# A minibinder for the acetylase RimI

The binder covers a patch of loops, helices and a short stretch of strand on RimI, the ribosomal protein S18 acetylase from Bacillales. This surface mixes hydrophobic side chains with polar and charged ones.

Target sequence: MKIRTMELADLTSVAKLLNAYRVFYQKEFDHEGCYTFLKARFEANQSVVFVAEVSSEIVGFTQLYPIFSTVSLQRAYLLNDLFVVPEARKTGAGASLIQATFSYAQENGASYVTLETGVDNTTAQRLYQRMGMAVDNGVYHFTKSYS

The starting binder has three helices and 76 residues: SKEEEILKKIIEEKIEEAKEELKELKEIGEKENREFLKEEVEKIENFIEEKEKKGEIDERVLRIIKEQIFMLYQFL

All structures and outcomes here are computed from models of the interface, not measured. Each round mutates the parent, the best design so far, which changes only when a variant improves on it. Mutations are always in the binder.

## The end of helix 3

Binder Leu72 rests on target Thr123, while the terminal Leu76 lies against target Lys90 and shares a backbone hydrogen bond with Gly92. How do L72K and L76E change binding?

They sharply erode predicted binding, and the binder cannot be placed reliably. Putting charges on two packing positions probably hurts, though neither is tested alone.

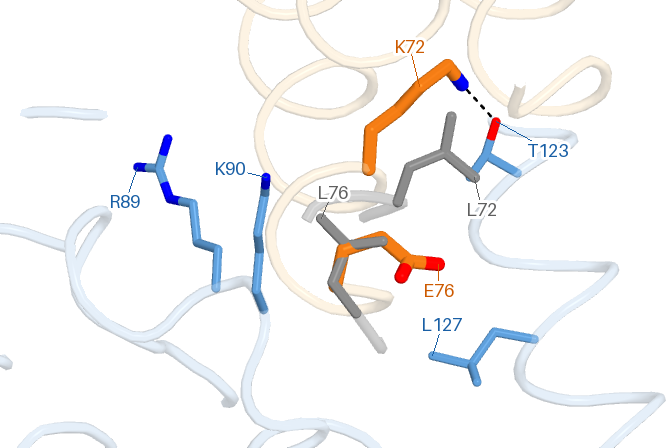
L72K and L76E near target Arg89, Lys90, Thr123 and Leu127, with old side chains gray, new ones orange and target residues blue. The close-ups each come from a single predicted structure, whose polar contacts are dashed; the discussion ignores those that don't recur across predictions.

Binder Gln74 hydrogen-bonds to the backbone of target Val84 and Gly94, and Leu72 meets target Thr123. Is binding better after L72E and Q74K?

No, it is predicted to be far worse, with no dependable pose. Glutamate may spoil the packing, and lysine may fit poorly against that backbone.

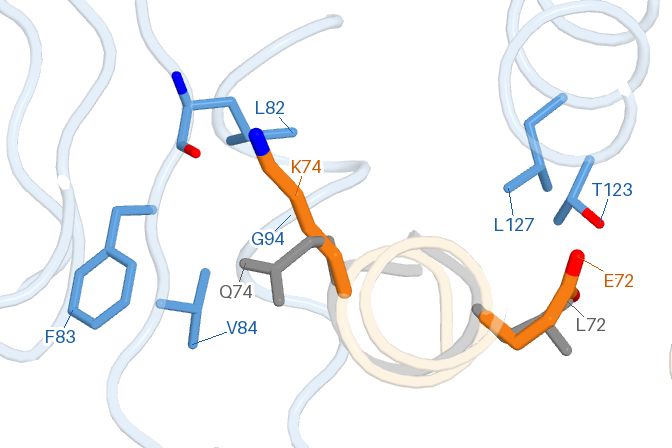
L72E and Q74K, laid onto the parent's pose, near target Val84, Gly94 and Thr123.

Binder Glu39 grazes target Arg126, and Tyr73 leans on target Arg89. What happens to affinity with E39S and Y73K?

Predicted affinity falls steeply, and the placement becomes uncertain. Repulsion between the lysine and Arg89 is plausible, but E39S may contribute.

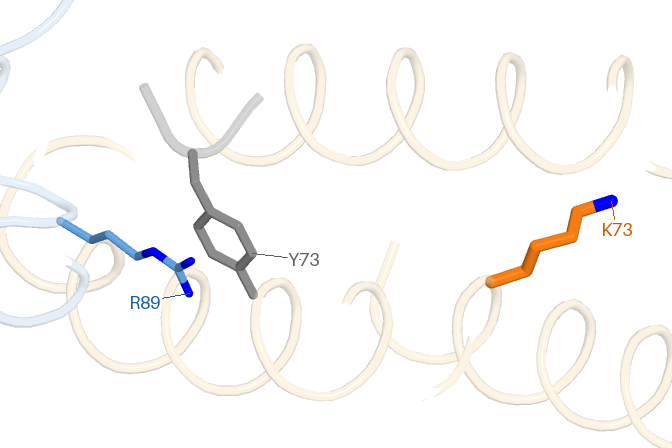
Y73K, laid onto the parent's pose, beside target Arg89.

## The flanking helices and helix 3

Binder Glu24, in helix 1, has no lasting contact with the target. Does E24I strengthen binding?

No, modelled binding stays about the same. Isoleucine makes no lasting contact either, and it is not kept.

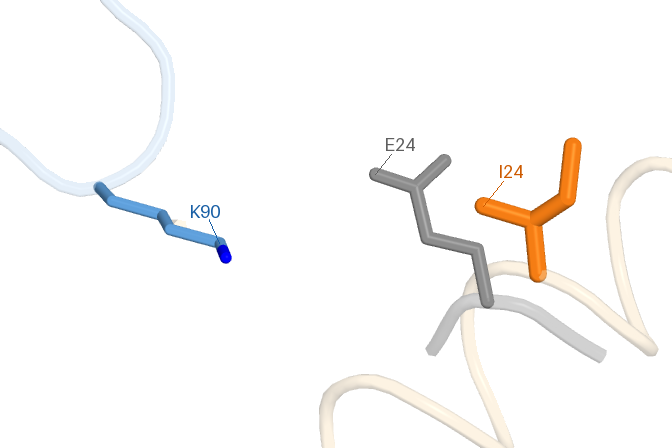
E24I near target Lys90.

E24W changes that same position, while Q74S shortens the glutamine that bonds to target Val84. Is binding increased, decreased or unchanged?

It is greatly decreased in the prediction, which settles on no clear pose. Serine probably cannot reach the Val84 backbone, although the bulky tryptophan could also interfere.

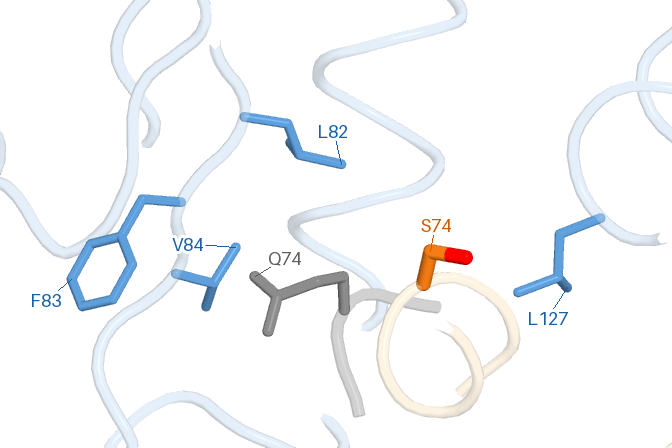
Q74S, laid onto the parent's pose, near target Leu82, Phe83 and Val84.

Binder Glu40 hydrogen-bonds to target Thr123 and forms a salt bridge with Arg126, while Lys66 brushes target Phe24. Does the E40Y and K66M variant enhance binding?

No, it greatly reduces predicted binding and leaves the pose in doubt. Losing the acid beside Arg126 is a possible cause, but the two effects cannot be separated.

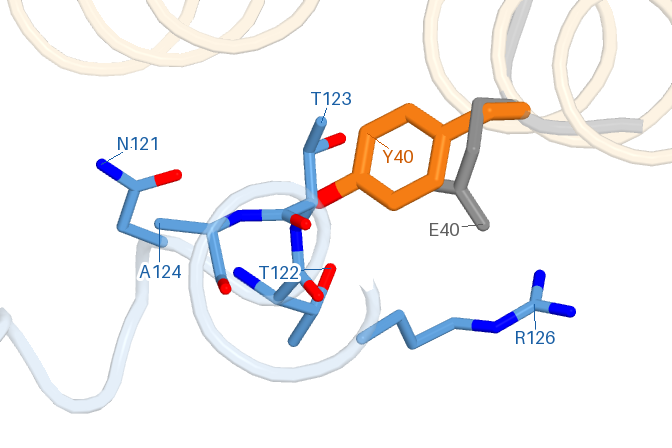
E40Y, laid onto the parent's pose, near target Thr123 and Arg126.

## The target's Arg89 loop and the periphery

Binder Glu16 holds no target contact, and Leu76 meets target Lys90 and Gly92. How do E16K and L76I change binding?

They boost predicted binding, and both enter the parent. Lys16 stays off the interface, while Ile76 keeps the Lys90 packing and makes backbone hydrogen bonds with target Lys90, Thr91 and Gly92. Isoleucine may seat the terminus better, though E16K could also help.

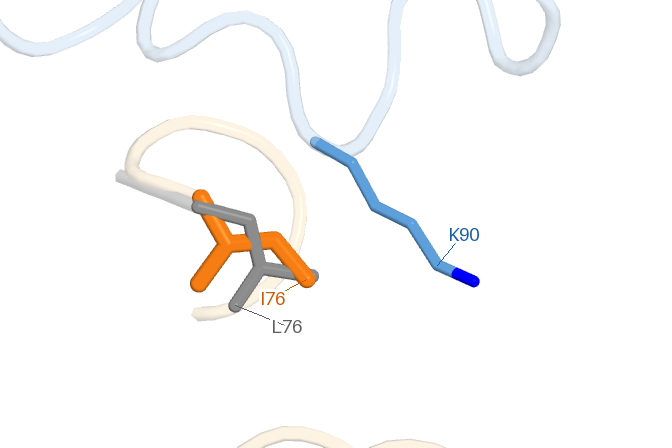
L76I beside target Lys90.

Binder Tyr73 still lies against target Arg89. Is binding better after Y73Q?

No, on this parent it is predicted to be far worse, with no trustworthy placement. This design may depend on the ring's contact with the arginine.

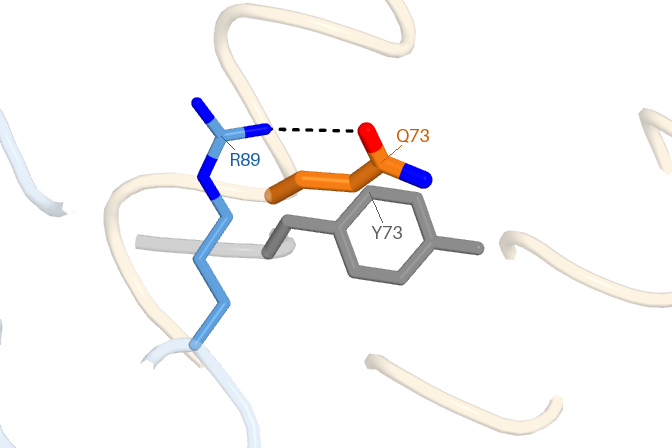
Y73Q beside target Arg89.

Asn33 sits in a binder loop with no persistent target contact. What happens to affinity with N33D?

Computed affinity falls sharply, and the pose is unresolved. The contacts do not explain why.

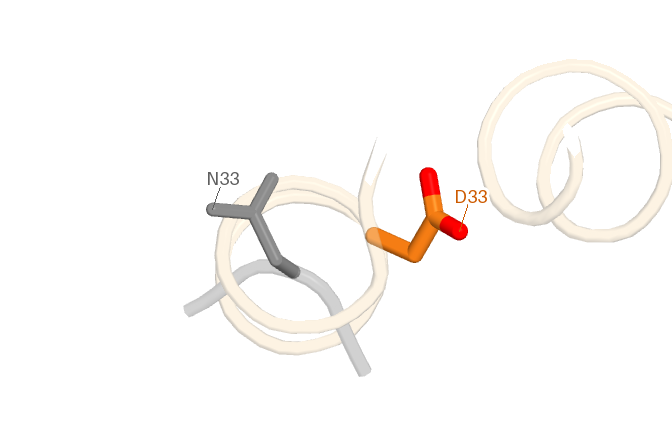
N33D, with no target residue close enough to draw.

Binder Lys43 lies against the like-charged target Arg126, and Tyr73 against target Arg89. Do K43E and Y73Q strengthen binding?

No, predicted binding gets far weaker, without a reliable pose. Y73Q alone is enough to harm this parent, and the charge reversal does not rescue it.

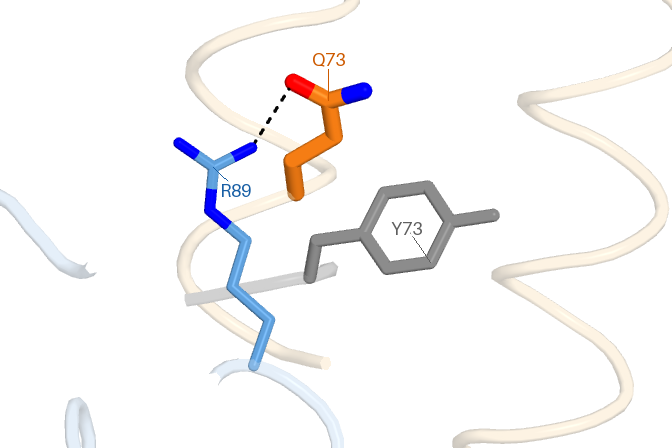
Y73Q, from the double mutant, near target Arg89.

The next round pairs N33D, off the interface, with Y73Q, which removes the ring beside target Arg89. Is binding increased, decreased or unchanged?

Predicted binding is greatly decreased, and the placement is again unclear. This matches what each mutation does alone on this parent.

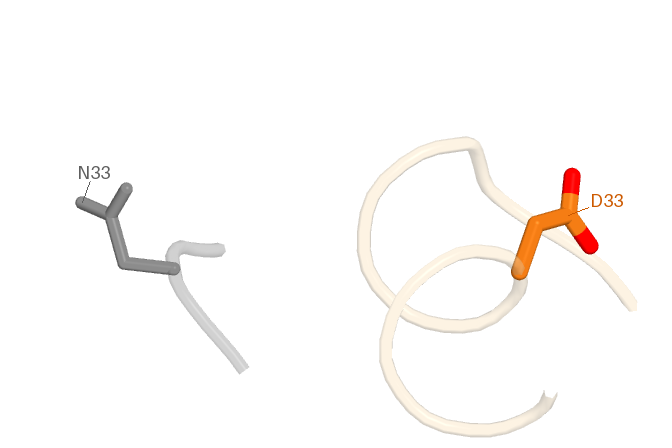
N33D, laid onto the parent's pose, with no target residue nearby.

## Around target Phe24 and Arg126

Binder Ile10 has no stable target contact, and Lys66 only skims target Phe24. Does the I10K and K66I variant enhance binding?

Yes, it enhances predicted binding and becomes the parent. Ile66 sits against Phe24, while Lys10 stays off the interface. Binder Glu24 gains a salt bridge with target Arg89, and Phe75 meets target Leu82. A hydrophobic side chain probably suits the Phe24 ring better, but neither mutation is isolated.

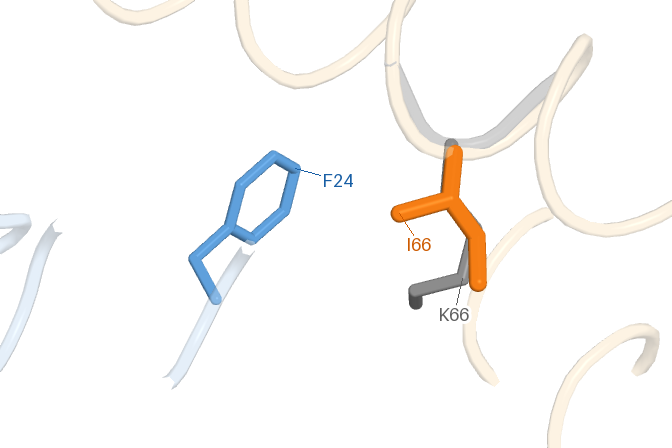
K66I beside target Phe24.

Binder Lys43 still holds a positive charge near target Arg126. How does K43E alone change binding?

It leaves predicted binding about as it is, so the parent stays. Glu43 rests on Arg126, but binder Glu24, Phe36 and Glu40 lose interactions with target Arg89, Arg126 and Thr123, respectively. These losses may offset any relief from repulsion.

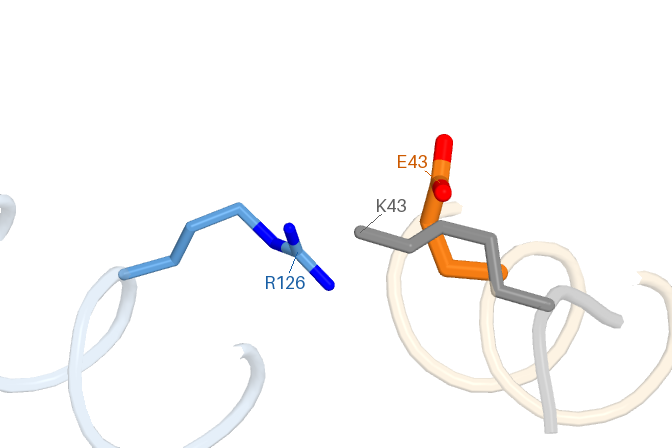
K43E beside target Arg126.

Binder Arg63 hydrogen-bonds to the backbone of target Phe24 and touches Gln26. Binder Gln68 fits against target Asn121 and hydrogen-bonds to Thr122 and Thr123. Is binding better after R63H and Q68N?

No, it is predicted to be worse. His63 only grazes Gln26, although Asn68 bonds to the backbone of target Asp120, Thr122 and Thr123. Among other shifts, binder Glu67 trades its Phe24 packing for hydrogen bonds to target Tyr25 and Asn121. A looser hold on Phe24 may outweigh the new polar contacts.

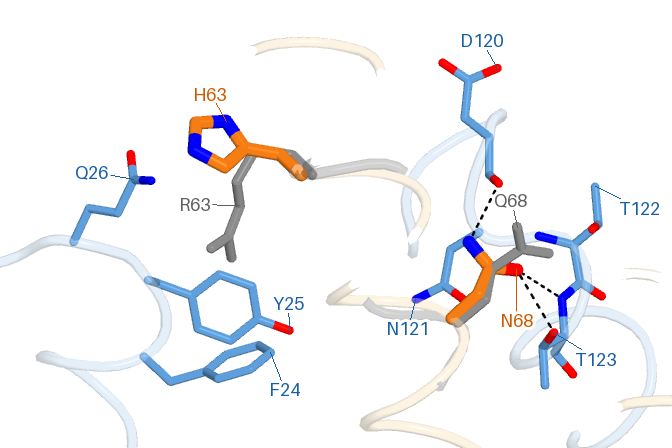
R63H and Q68N near target Phe24, Gln26, Asp120, Thr122 and Thr123.

## Around target Lys90

In the parent carrying Lys10 and Ile66, binder Tyr73 rests on target Arg89. What happens to affinity when Y73Q is introduced?

Predicted affinity rises greatly, and the mutation is kept. Gln73 lies along target Arg89 and Lys90 and shares a backbone hydrogen bond with Lys90. Binder Glu24 moves its salt bridge to Lys90, Leu25 joins it there, and Arg63 settles against target Phe24, though binder Phe36 and Glu40 lose some contact.

The same mutation is very harmful before I10K and K66I. Perhaps firmer packing at Phe24 makes the tyrosine dispensable, letting a slimmer side chain fit closer to the loop.

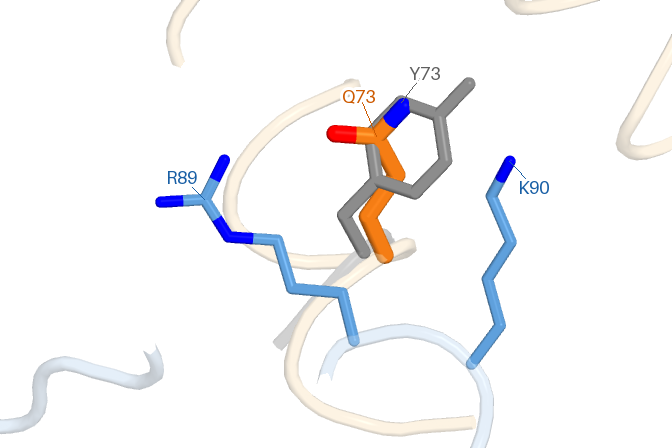
Y73Q beside target Arg89 and Lys90.

Binder Lys43 touches target Arg126, and Ile76 meets target Lys90 and Gly92. Do K43E and I76M strengthen binding?

No, modelled binding gets weaker. Glu43 still touches Arg126, and binder Glu39 gains a salt bridge with target Arg130. Met76 keeps the Gly92 bond, but both it and binder Gln73 lose their packing against Lys90. Since K43E is about neutral on the previous parent, methionine is the likelier cause.

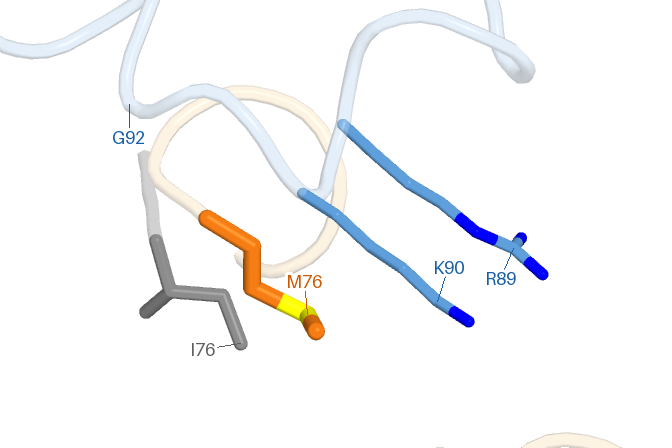
I76M near target Arg89, Lys90 and Gly92.

## The whole interface

The best design carries I10K, E16K, K66I, Y73Q and L76I, and is predicted to bind far better than the start.

Final sequence: SKEEEILKKKIEEKIKEAKEELKELKEIGEKENREFLKEEVEKIENFIEEKEKKGEIDERVLRIIIEQIFMLQQFI

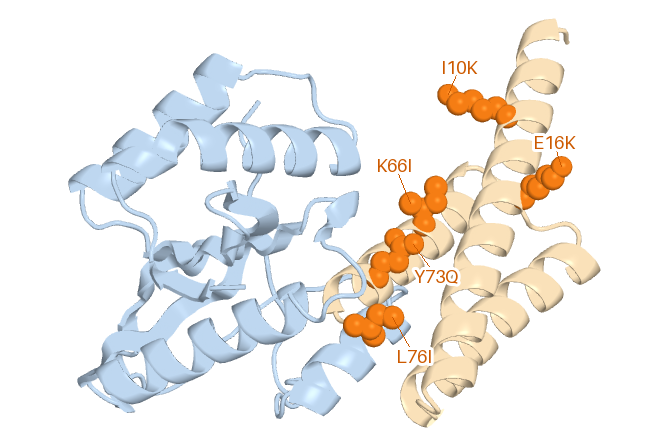
The final complex, with the target pale blue, the binder pale orange and side chains that differ from the start as orange spheres.

The predictions favor an interface carried by helix 3. Hydrophobic binder residues Ile66 and Phe70 cover target Phe24, while Met71 and Phe75, neither mutated here, meet the patch around target Leu82, Ile98, Leu127 and Tyr128. Leu72 packs alongside them. Binder Arg63, Gln68 and Gln74 supply polar side chains that reach the target's backbone, and acidic Glu40 pairs with target Arg126.

Against the target's Lys90 loop, the favored design has isoleucine at binder position 76 and glutamine at 73. That glutamine helps only in the design with Lys10 and Ile66, so a rejected mutation can deserve another test once the parent changes.

The predictions disfavor variants that put charges at binder positions 72, 73, 74 or 76, shorten Arg63, Gln68 or Gln74, replace Glu40, or end in methionine, although this evidence comes from paired mutations. N33D is also best avoided, despite lying outside the interface.